Target, the Longin domain of Dictyostelium discoideum vesicle-associated membrane protein 7A: ILYACVSYKGVCLVEHKIANGNFIDLARRLITKIPPTSKKIYTSENHNFHYISENDLAFLCLCHEKLGVQIPSEFLSDIRQQFIRSYGQSFSQNSPTATYDPFIRVL

Starting design, a 67-residue minibinder: SPVQAFIAILRPLMRILPRGTAEQVEHVIDQIRRAIRQTSDRRAKRTLRRYARRLERTLRRARRAAA

In silico complex, binder last:
Amino acid sequence: ILYACVSYKGVCLVEHKIANGNFIDLARRLITKIPPTSKKIYTSENHNFHYISENDLAFLCLCHEKLGVQIPSEFLSDIRQQFIRSYGQSFSQNSPTATYDPFIRVL
Amino acid sequence: SPVQAFIAILRPLMRILPRGTAEQVEHVIDQIRRAIRQTSDRRAKRTLRRYARRLERTLRRARRAAA
């Protein structure tokens, strides 16, 4: 997994980026277009973009195709569960990205 | 930093990868080994080495199950 992001209503709350590149830029553009509720896999040039969303809270990751579909899907489900456990229904799109950084470190 | 981002991503993966295939586990071990070579952060290296050792045990188990 090369990139992971949590967003709310198209605004990135938390992101972890391992490297720069065209695929990272595409991932950031995709985040702004994720529907309020969705689950999708988009494939481009040996890379898979996975995202899940519910109630405008979206989780996206970018990975090499060798990792398959199951592991990235479970990764997104895991980080979603941990995010909701930590913040529940009290999060706000007005919160800056730094507000949610401790969520990822808890794991 | 790139290495801290990688560690943050690895934490949930460490719970998931025991159910992965040998090829998937090998892929992640190779990423960890590259990250160890590329960072000068001693604490990050220690964390990455610990994760690599755990996944190497997982890889041996996965290979035995496939035999």

The binder's first helix lays I9, P12, L13 and I16 over a hydrophobic patch around target I1, I71, F75 and I79. At one end, binder A5 and A8 meet target H16, and binder F6 meets target I18. At the other, binder R15 and R19 form salt bridges with target D78 and E74. From helix 2, Q24 hydrogen-bonds to the backbone of target L67. All structures and binding effects here are computed rather than measured, so they may be mistaken.

The first step is V to M at position 28. Benchmarked against the start, the variant ranks about equally for predicted binding. Methionine reaches from helix 2 to rest on target L67, which valine only grazes, but that brings no clear benefit and V28 stays.

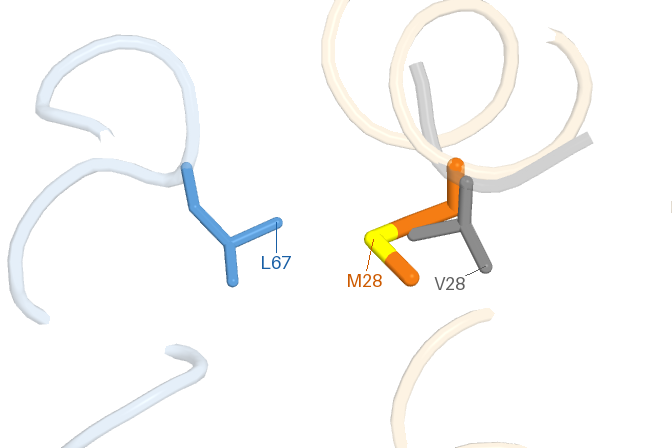
V to M at position 28 beside target L67, with the old side chain gray, the new one orange and target residues blue. Only one of the repeated predictions is pictured each time, with dashes for its possible hydrogen bonds; only those that persist from model to model count as bonds in the text.

Were the binder to take on A to S at position 5, the predicted result would be an improvement in binding. Serine keeps alanine's contact with target H16 and adds a hydrogen bond to it, while binder H27 gains contact with target H64. A small hydroxyl group plausibly suits the polar histidine ring without crowding it. This change is carried forward.

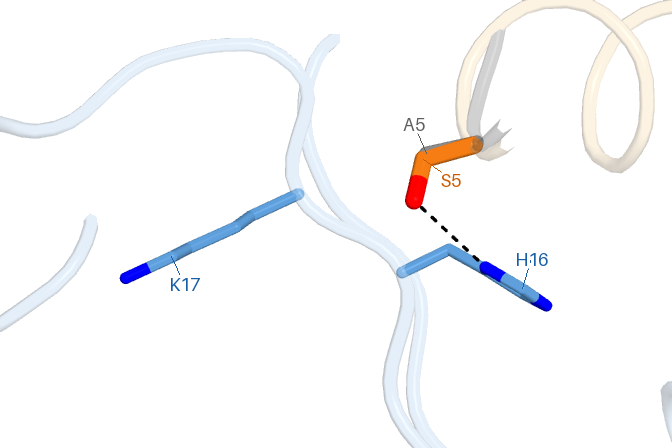
A to S at position 5, with target H16 and K17.

With S to Y at position 5 in place, the target is predicted to be engaged far worse than by the best design so far. No reliable bound arrangement emerges. Tyrosine also has a hydroxyl, but its ring is probably too bulky for the space beside target H16.

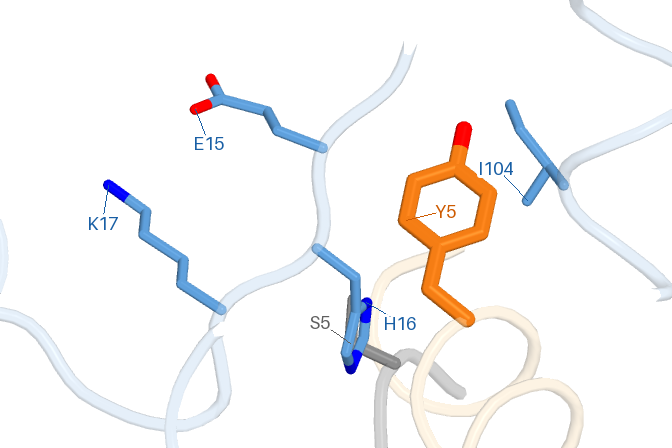
S to Y at position 5, with target E15, H16, K17 and I104.

Swapping in E to Q at position 26 is expected to leave binding about the same. Neither side chain keeps in touch with the target from this spot on helix 2, which may be why the charge matters little. Ties are not carried forward, so E26 stays.

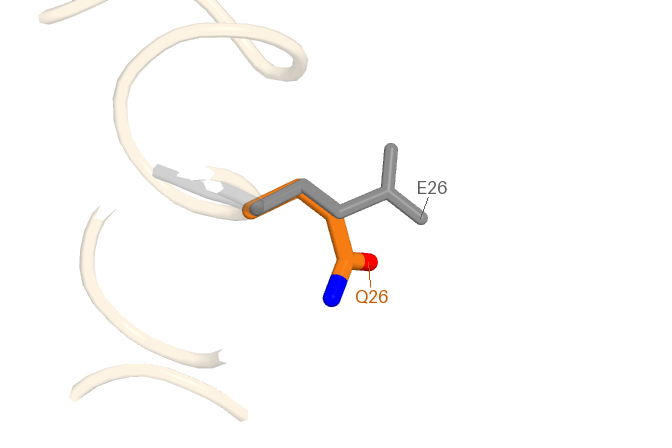
E to Q at position 26, with no target residue near enough to draw.

Benchmarked against the best design so far, P to K at position 12 ranks about equally for predicted binding. Lysine keeps the contact with target F75, trades I79 for R105, V106 and L107, and hydrogen-bonds to target Q82. Binder R11 also ends up near the like-charged target R105, which may offset any gain.

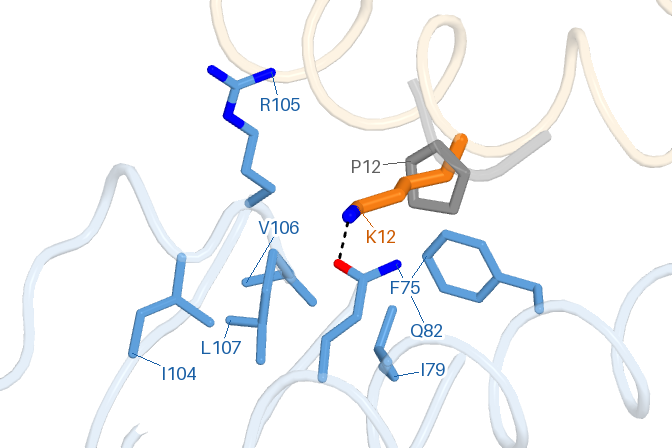
P to K at position 12, with target F75, I79, Q82 and I104 through L107.

The next step combines F to L at position 6, P to V at position 12 and Q to N at position 38, and the predicted result is better binding. Binder L6 still rests on target I18, and binder N38 stays off the interface. V12 keeps proline's contacts with target F75 and I79 and adds D78 and F103, while binder Q31 gains a hydrogen bond to the backbone of target I1. Valine offers a hydrophobic side chain and restores the backbone NH that proline lacks, so it is a plausible contributor, though it is not tested alone. All three changes are kept.

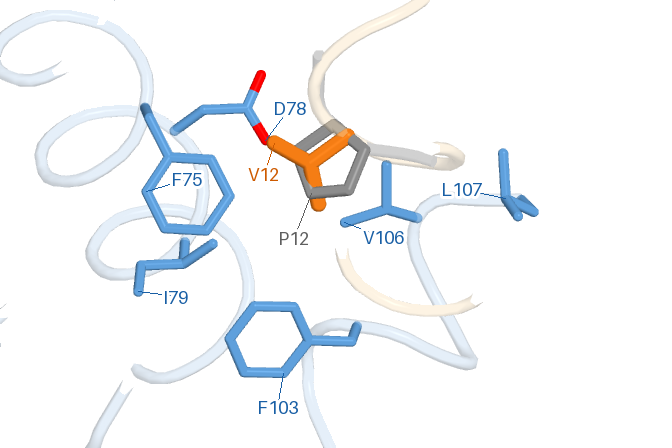
P to V at position 12, with target F75, D78, I79 and F103.

With A to P at position 22, the target is modelled as engaged about as well as by the best design so far. Neither residue has a lasting target contact. Proline is often tolerated near the start of a helix, which may apply here in helix 2.

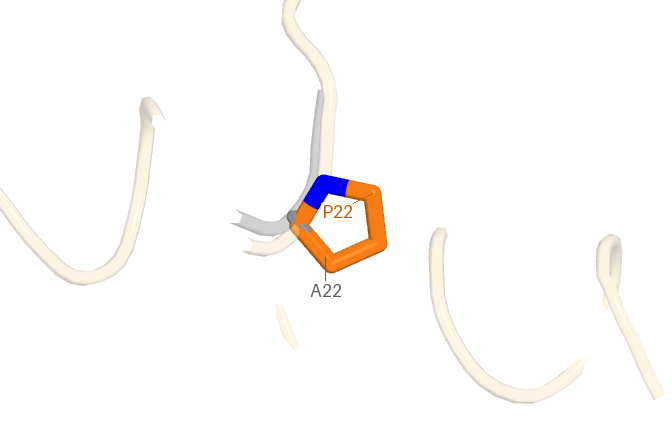
A to P at position 22, with no target residue in range.

Swapping in A to P at position 22, Y to F at 51, R to Q at 54 and L to A at 59 leaves predicted binding about level. None of these positions holds onto the target before or after. Binder A8 and V12 pick up target L107, with no evident payoff.

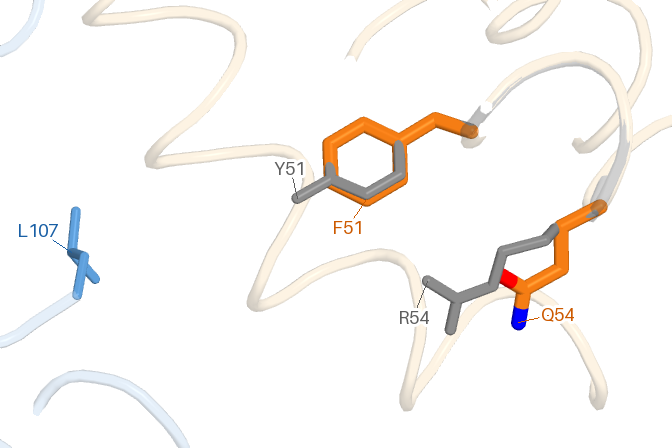
Y to F at position 51 and R to Q at 54, with target L107.

Against the best design so far, Y to R at position 51 ranks far lower for predicted binding. The variant cannot be placed on the target with confidence. Since Y51 has no stable target contact, the contacts don't explain this. One possibility is that another charge on the arginine-rich third helix unsettles the binder's fold.

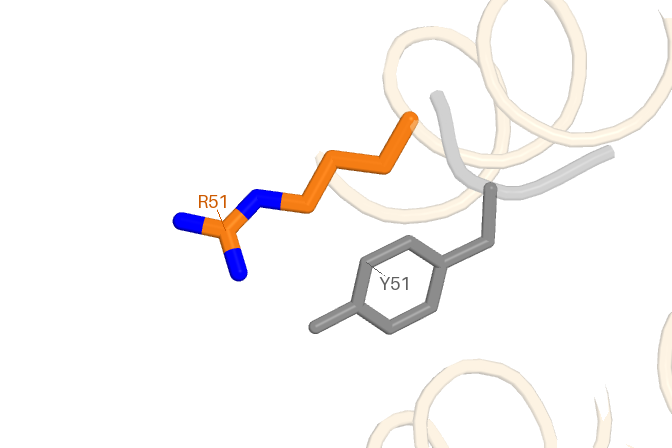
Y to R at position 51, with the old binder overlaid on the new pose.

Were the binder to take on A to P at position 22, Q to N at 24 and Y to F at 51, essentially no change in binding would be expected. N24 keeps the hydrogen bond to the backbone of target L67 and the contact with I71, though it no longer lies against L67. The shorter amide seems adequate, and the other two positions remain off the interface.

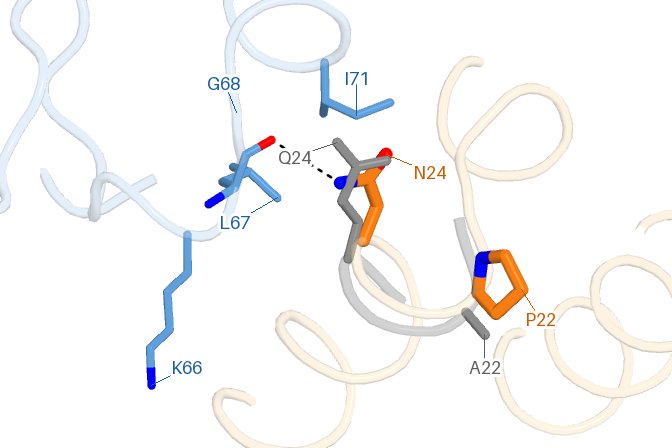
Q to N at position 24 and A to P at 22, with target K66, L67, G68 and I71.

With L to F at position 6, predicted binding roughly matches the best design so far. Both side chains cover target I18, so either hydrophobe appears to serve. This reversal also suggests that leucine was not the main source of the earlier three-change gain.

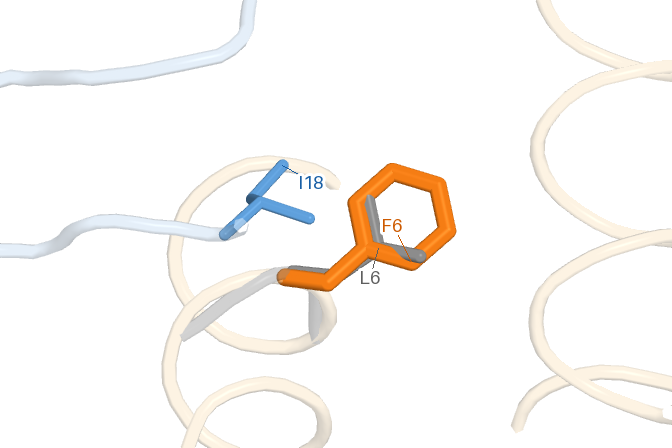
L to F at position 6, with target I18.

Swapping in S to A at position 5 is predicted to leave a weaker binder. Alanine still touches target H16 but cannot hydrogen-bond to it, and binder I9 loses its contact with that histidine too. This supports the idea that the serine hydroxyl is useful, and S5 stays.

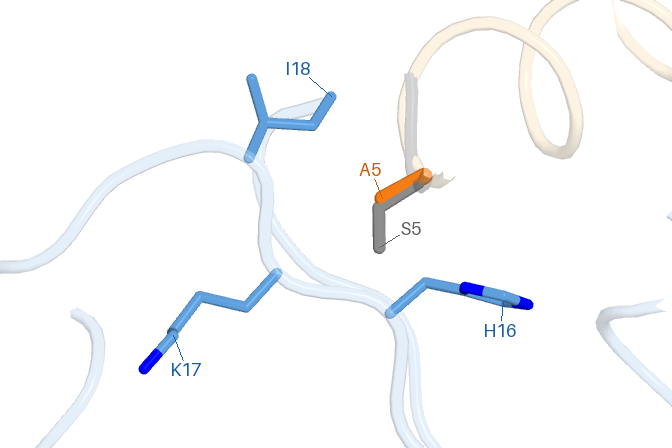
S to A at position 5, with target H16, K17 and I18.

A variant with P to D at position 2, L to F at 6, I to V at 16 and Y to M at 51 ranks lower for predicted binding than the best design so far. Binder I16 spans target I71, E74 and F75, whereas valine reaches only E74. Binder D2 merely brushes target K17 and I18, where proline sat against I18. Binder F6 keeps target I18, and M51 skims target L107. Thinner hydrophobic packing is a likely cause, but no single change can be blamed.

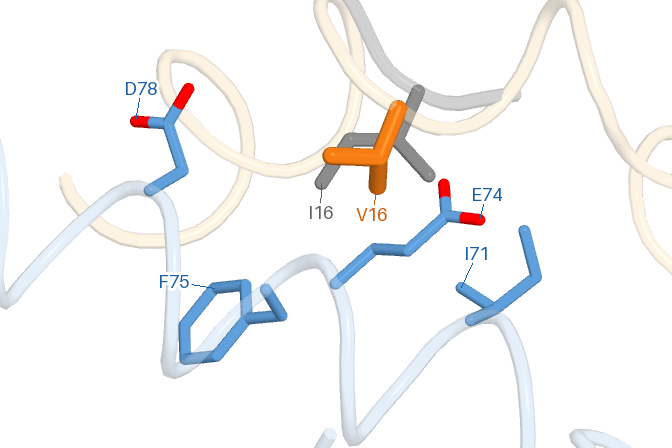
I to V at position 16, with target I71, E74, F75 and D78.

Were the binder to take on S to A at position 5, Q to D at 24, Y to F at 51 and A to L at 52, the predicted result would be a large loss of binding. The binder docks differently: A5 meets target F23 and H47, and D24 forms salt bridges with target R29 and K33. Positions 51 and 52 stay clear of the target. The hydrogen bonds to target H16 and L67 are gone, and the new charge pairs apparently do not make up for leaving the original site.

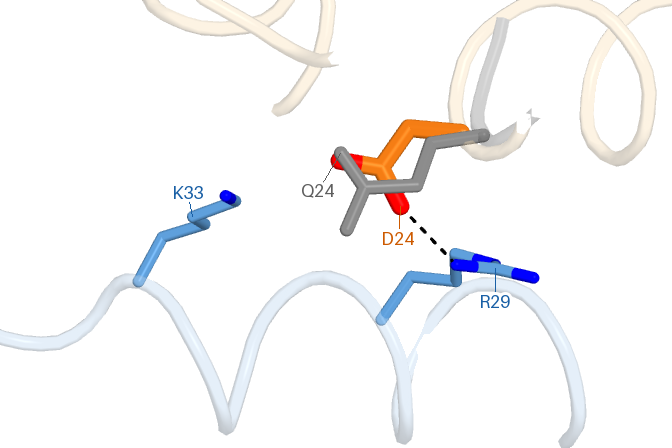
Q to D at position 24, with target R29 and K33 and the old binder overlaid on the new pose.

With A to P at position 22, K to L at 45 and L to A at 59, the target is predicted to be engaged about as well as by the best design so far. All three lie outside the interface. New contacts from binder A8, R11 and V12 to target L107 bring no clear advantage.

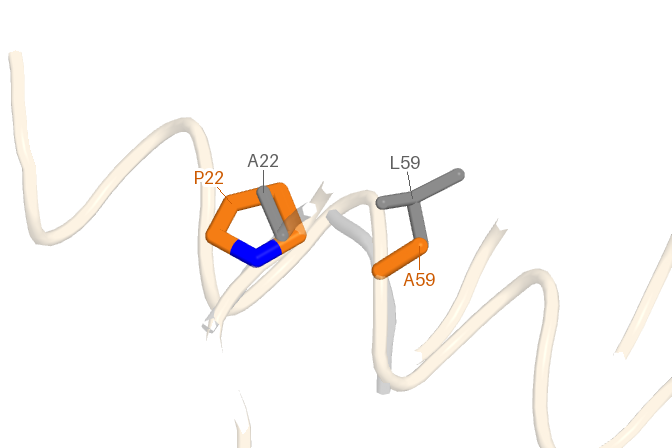
A to P at position 22 and L to A at 59, with no target residue in range.

Swapping in V to E at position 12, R to F at 15, H to S at 27 and Q to I at 31 is expected to leave a far weaker binder. No dependable complex is modelled. The changes put an acid where valine met target F75 and D78, remove the salt bridge to D78, and replace the partners of target H64 and I1. Any of these could contribute.

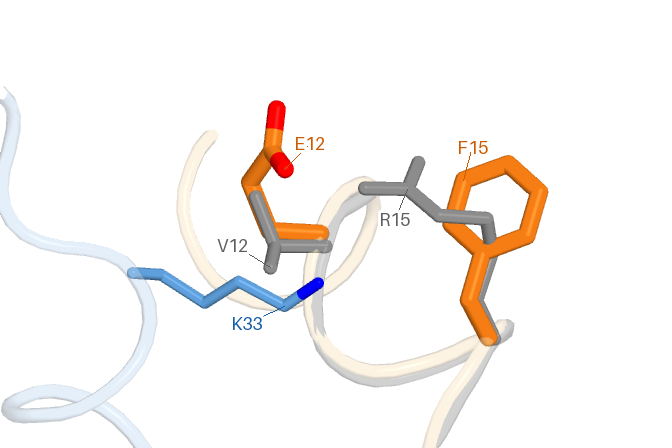
V to E at position 12 and R to F at 15, with target K33 and the old binder overlaid on the new pose.

Benchmarked against the best design so far, Y to F at position 51, T to V at 58, L to A at 59 and A to L at 62 together rank slightly higher for predicted binding. All sit on helix 3 without persistent target contacts. Elsewhere, binder L17 gains target I71 and binder I9 loses target H16. Subtle repacking of the helices might explain the small gain. All four changes are carried forward.

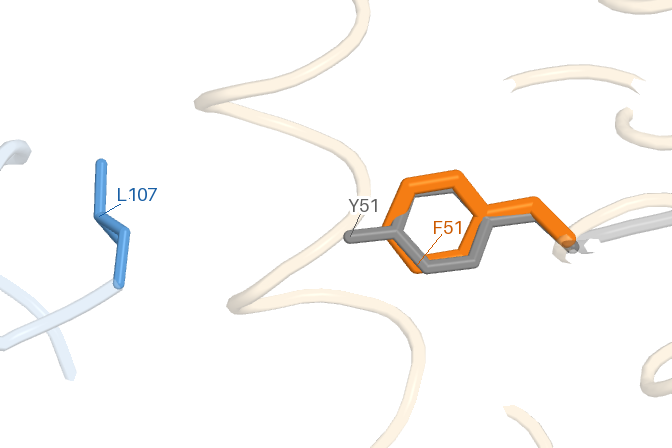
Y to F at position 51, with target L107.

Were the binder to take on S to T at position 5, L to M at 17, H to Q at 27 and V to W at 28, a large loss of binding would be expected. The old residues lie against target H16, I71, H64 and K66, with V28 just reaching target L67, while the variant finds no trustworthy placement. Extra bulk at 5 or 28 could be responsible, but this step cannot separate the causes.

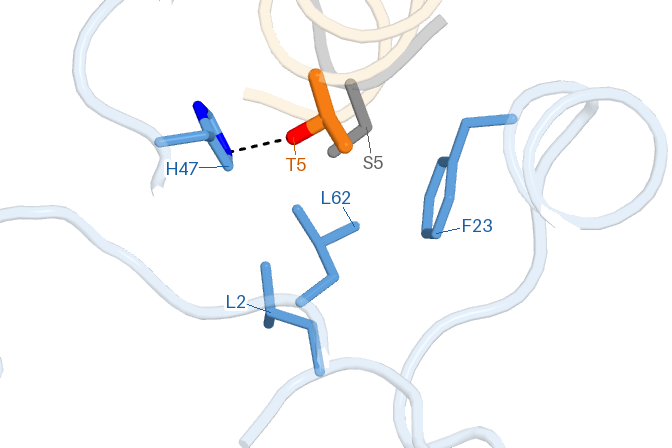
S to T at position 5, with target L2, F23, H47 and L62 and the old binder overlaid on the new pose.

With P to N at position 2, S to A at 5, A to N at 8 and V to I at 12, predicted binding is about level with the best design so far. Position 5 loses its hydrogen bond to target H16, but binder N8 supplies one and also bonds to the backbone of target R105. Binder N2 bonds to the backbone of target I18, while I12 keeps target F75 and D78 but loses I79 and L107. The new hydrogen bonds may compensate for the missing serine. These changes are not kept.

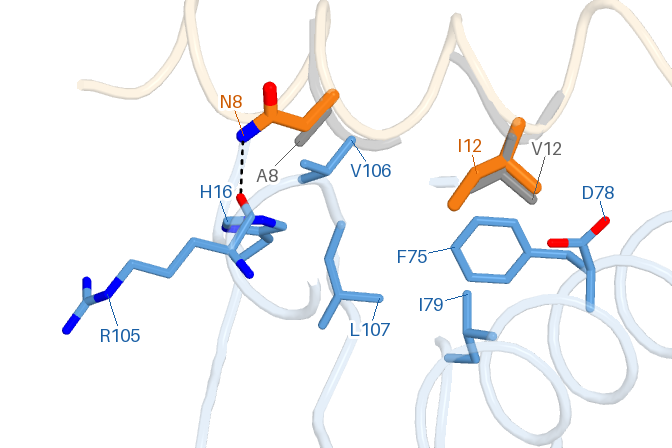
V to I at position 12 and A to N at 8, with target H16, F75, D78, I79 and R105 through L107.

The overall best carries S5, L6, V12, N38, F51, V58, A59 and L62. It is predicted to bind far better than the start, with a confidently modelled interface.

Final design: SPVQSLIAILRVLMRILPRGTAEQVEHVIDQIRRAIRNTSDRRAKRTLRRFARRLERVARRLRRAAA

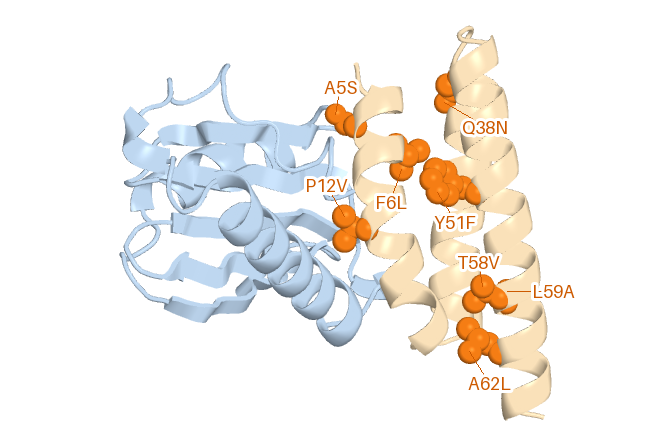
The final complex, with the target pale blue, the binder pale orange and side chains that differ from the start as orange spheres.

Against this target, the predictions favor a hydrophobic face on helix 1, with binder I9, V12, L13, I16 and L17 covering the patch around target I71, F75 and I79, and leucine or phenylalanine at 6 on target I18. They favor a small hydrogen-bonding partner for target H16, with serine at 5 the best-supported choice. The top designs also retain R15 and R19 opposite target D78 and E74, an amide at 24 for the backbone of target L67, and H27 and Q31 against target H64 and I1.

The predictions disfavor tyrosine at 5, uncompensated loss of the serine there, and arginine at 51. On the weaker evidence of combined changes, they also argue against acids at 12 or 24, a shorter side chain at 16, and giving up the arginine at 15.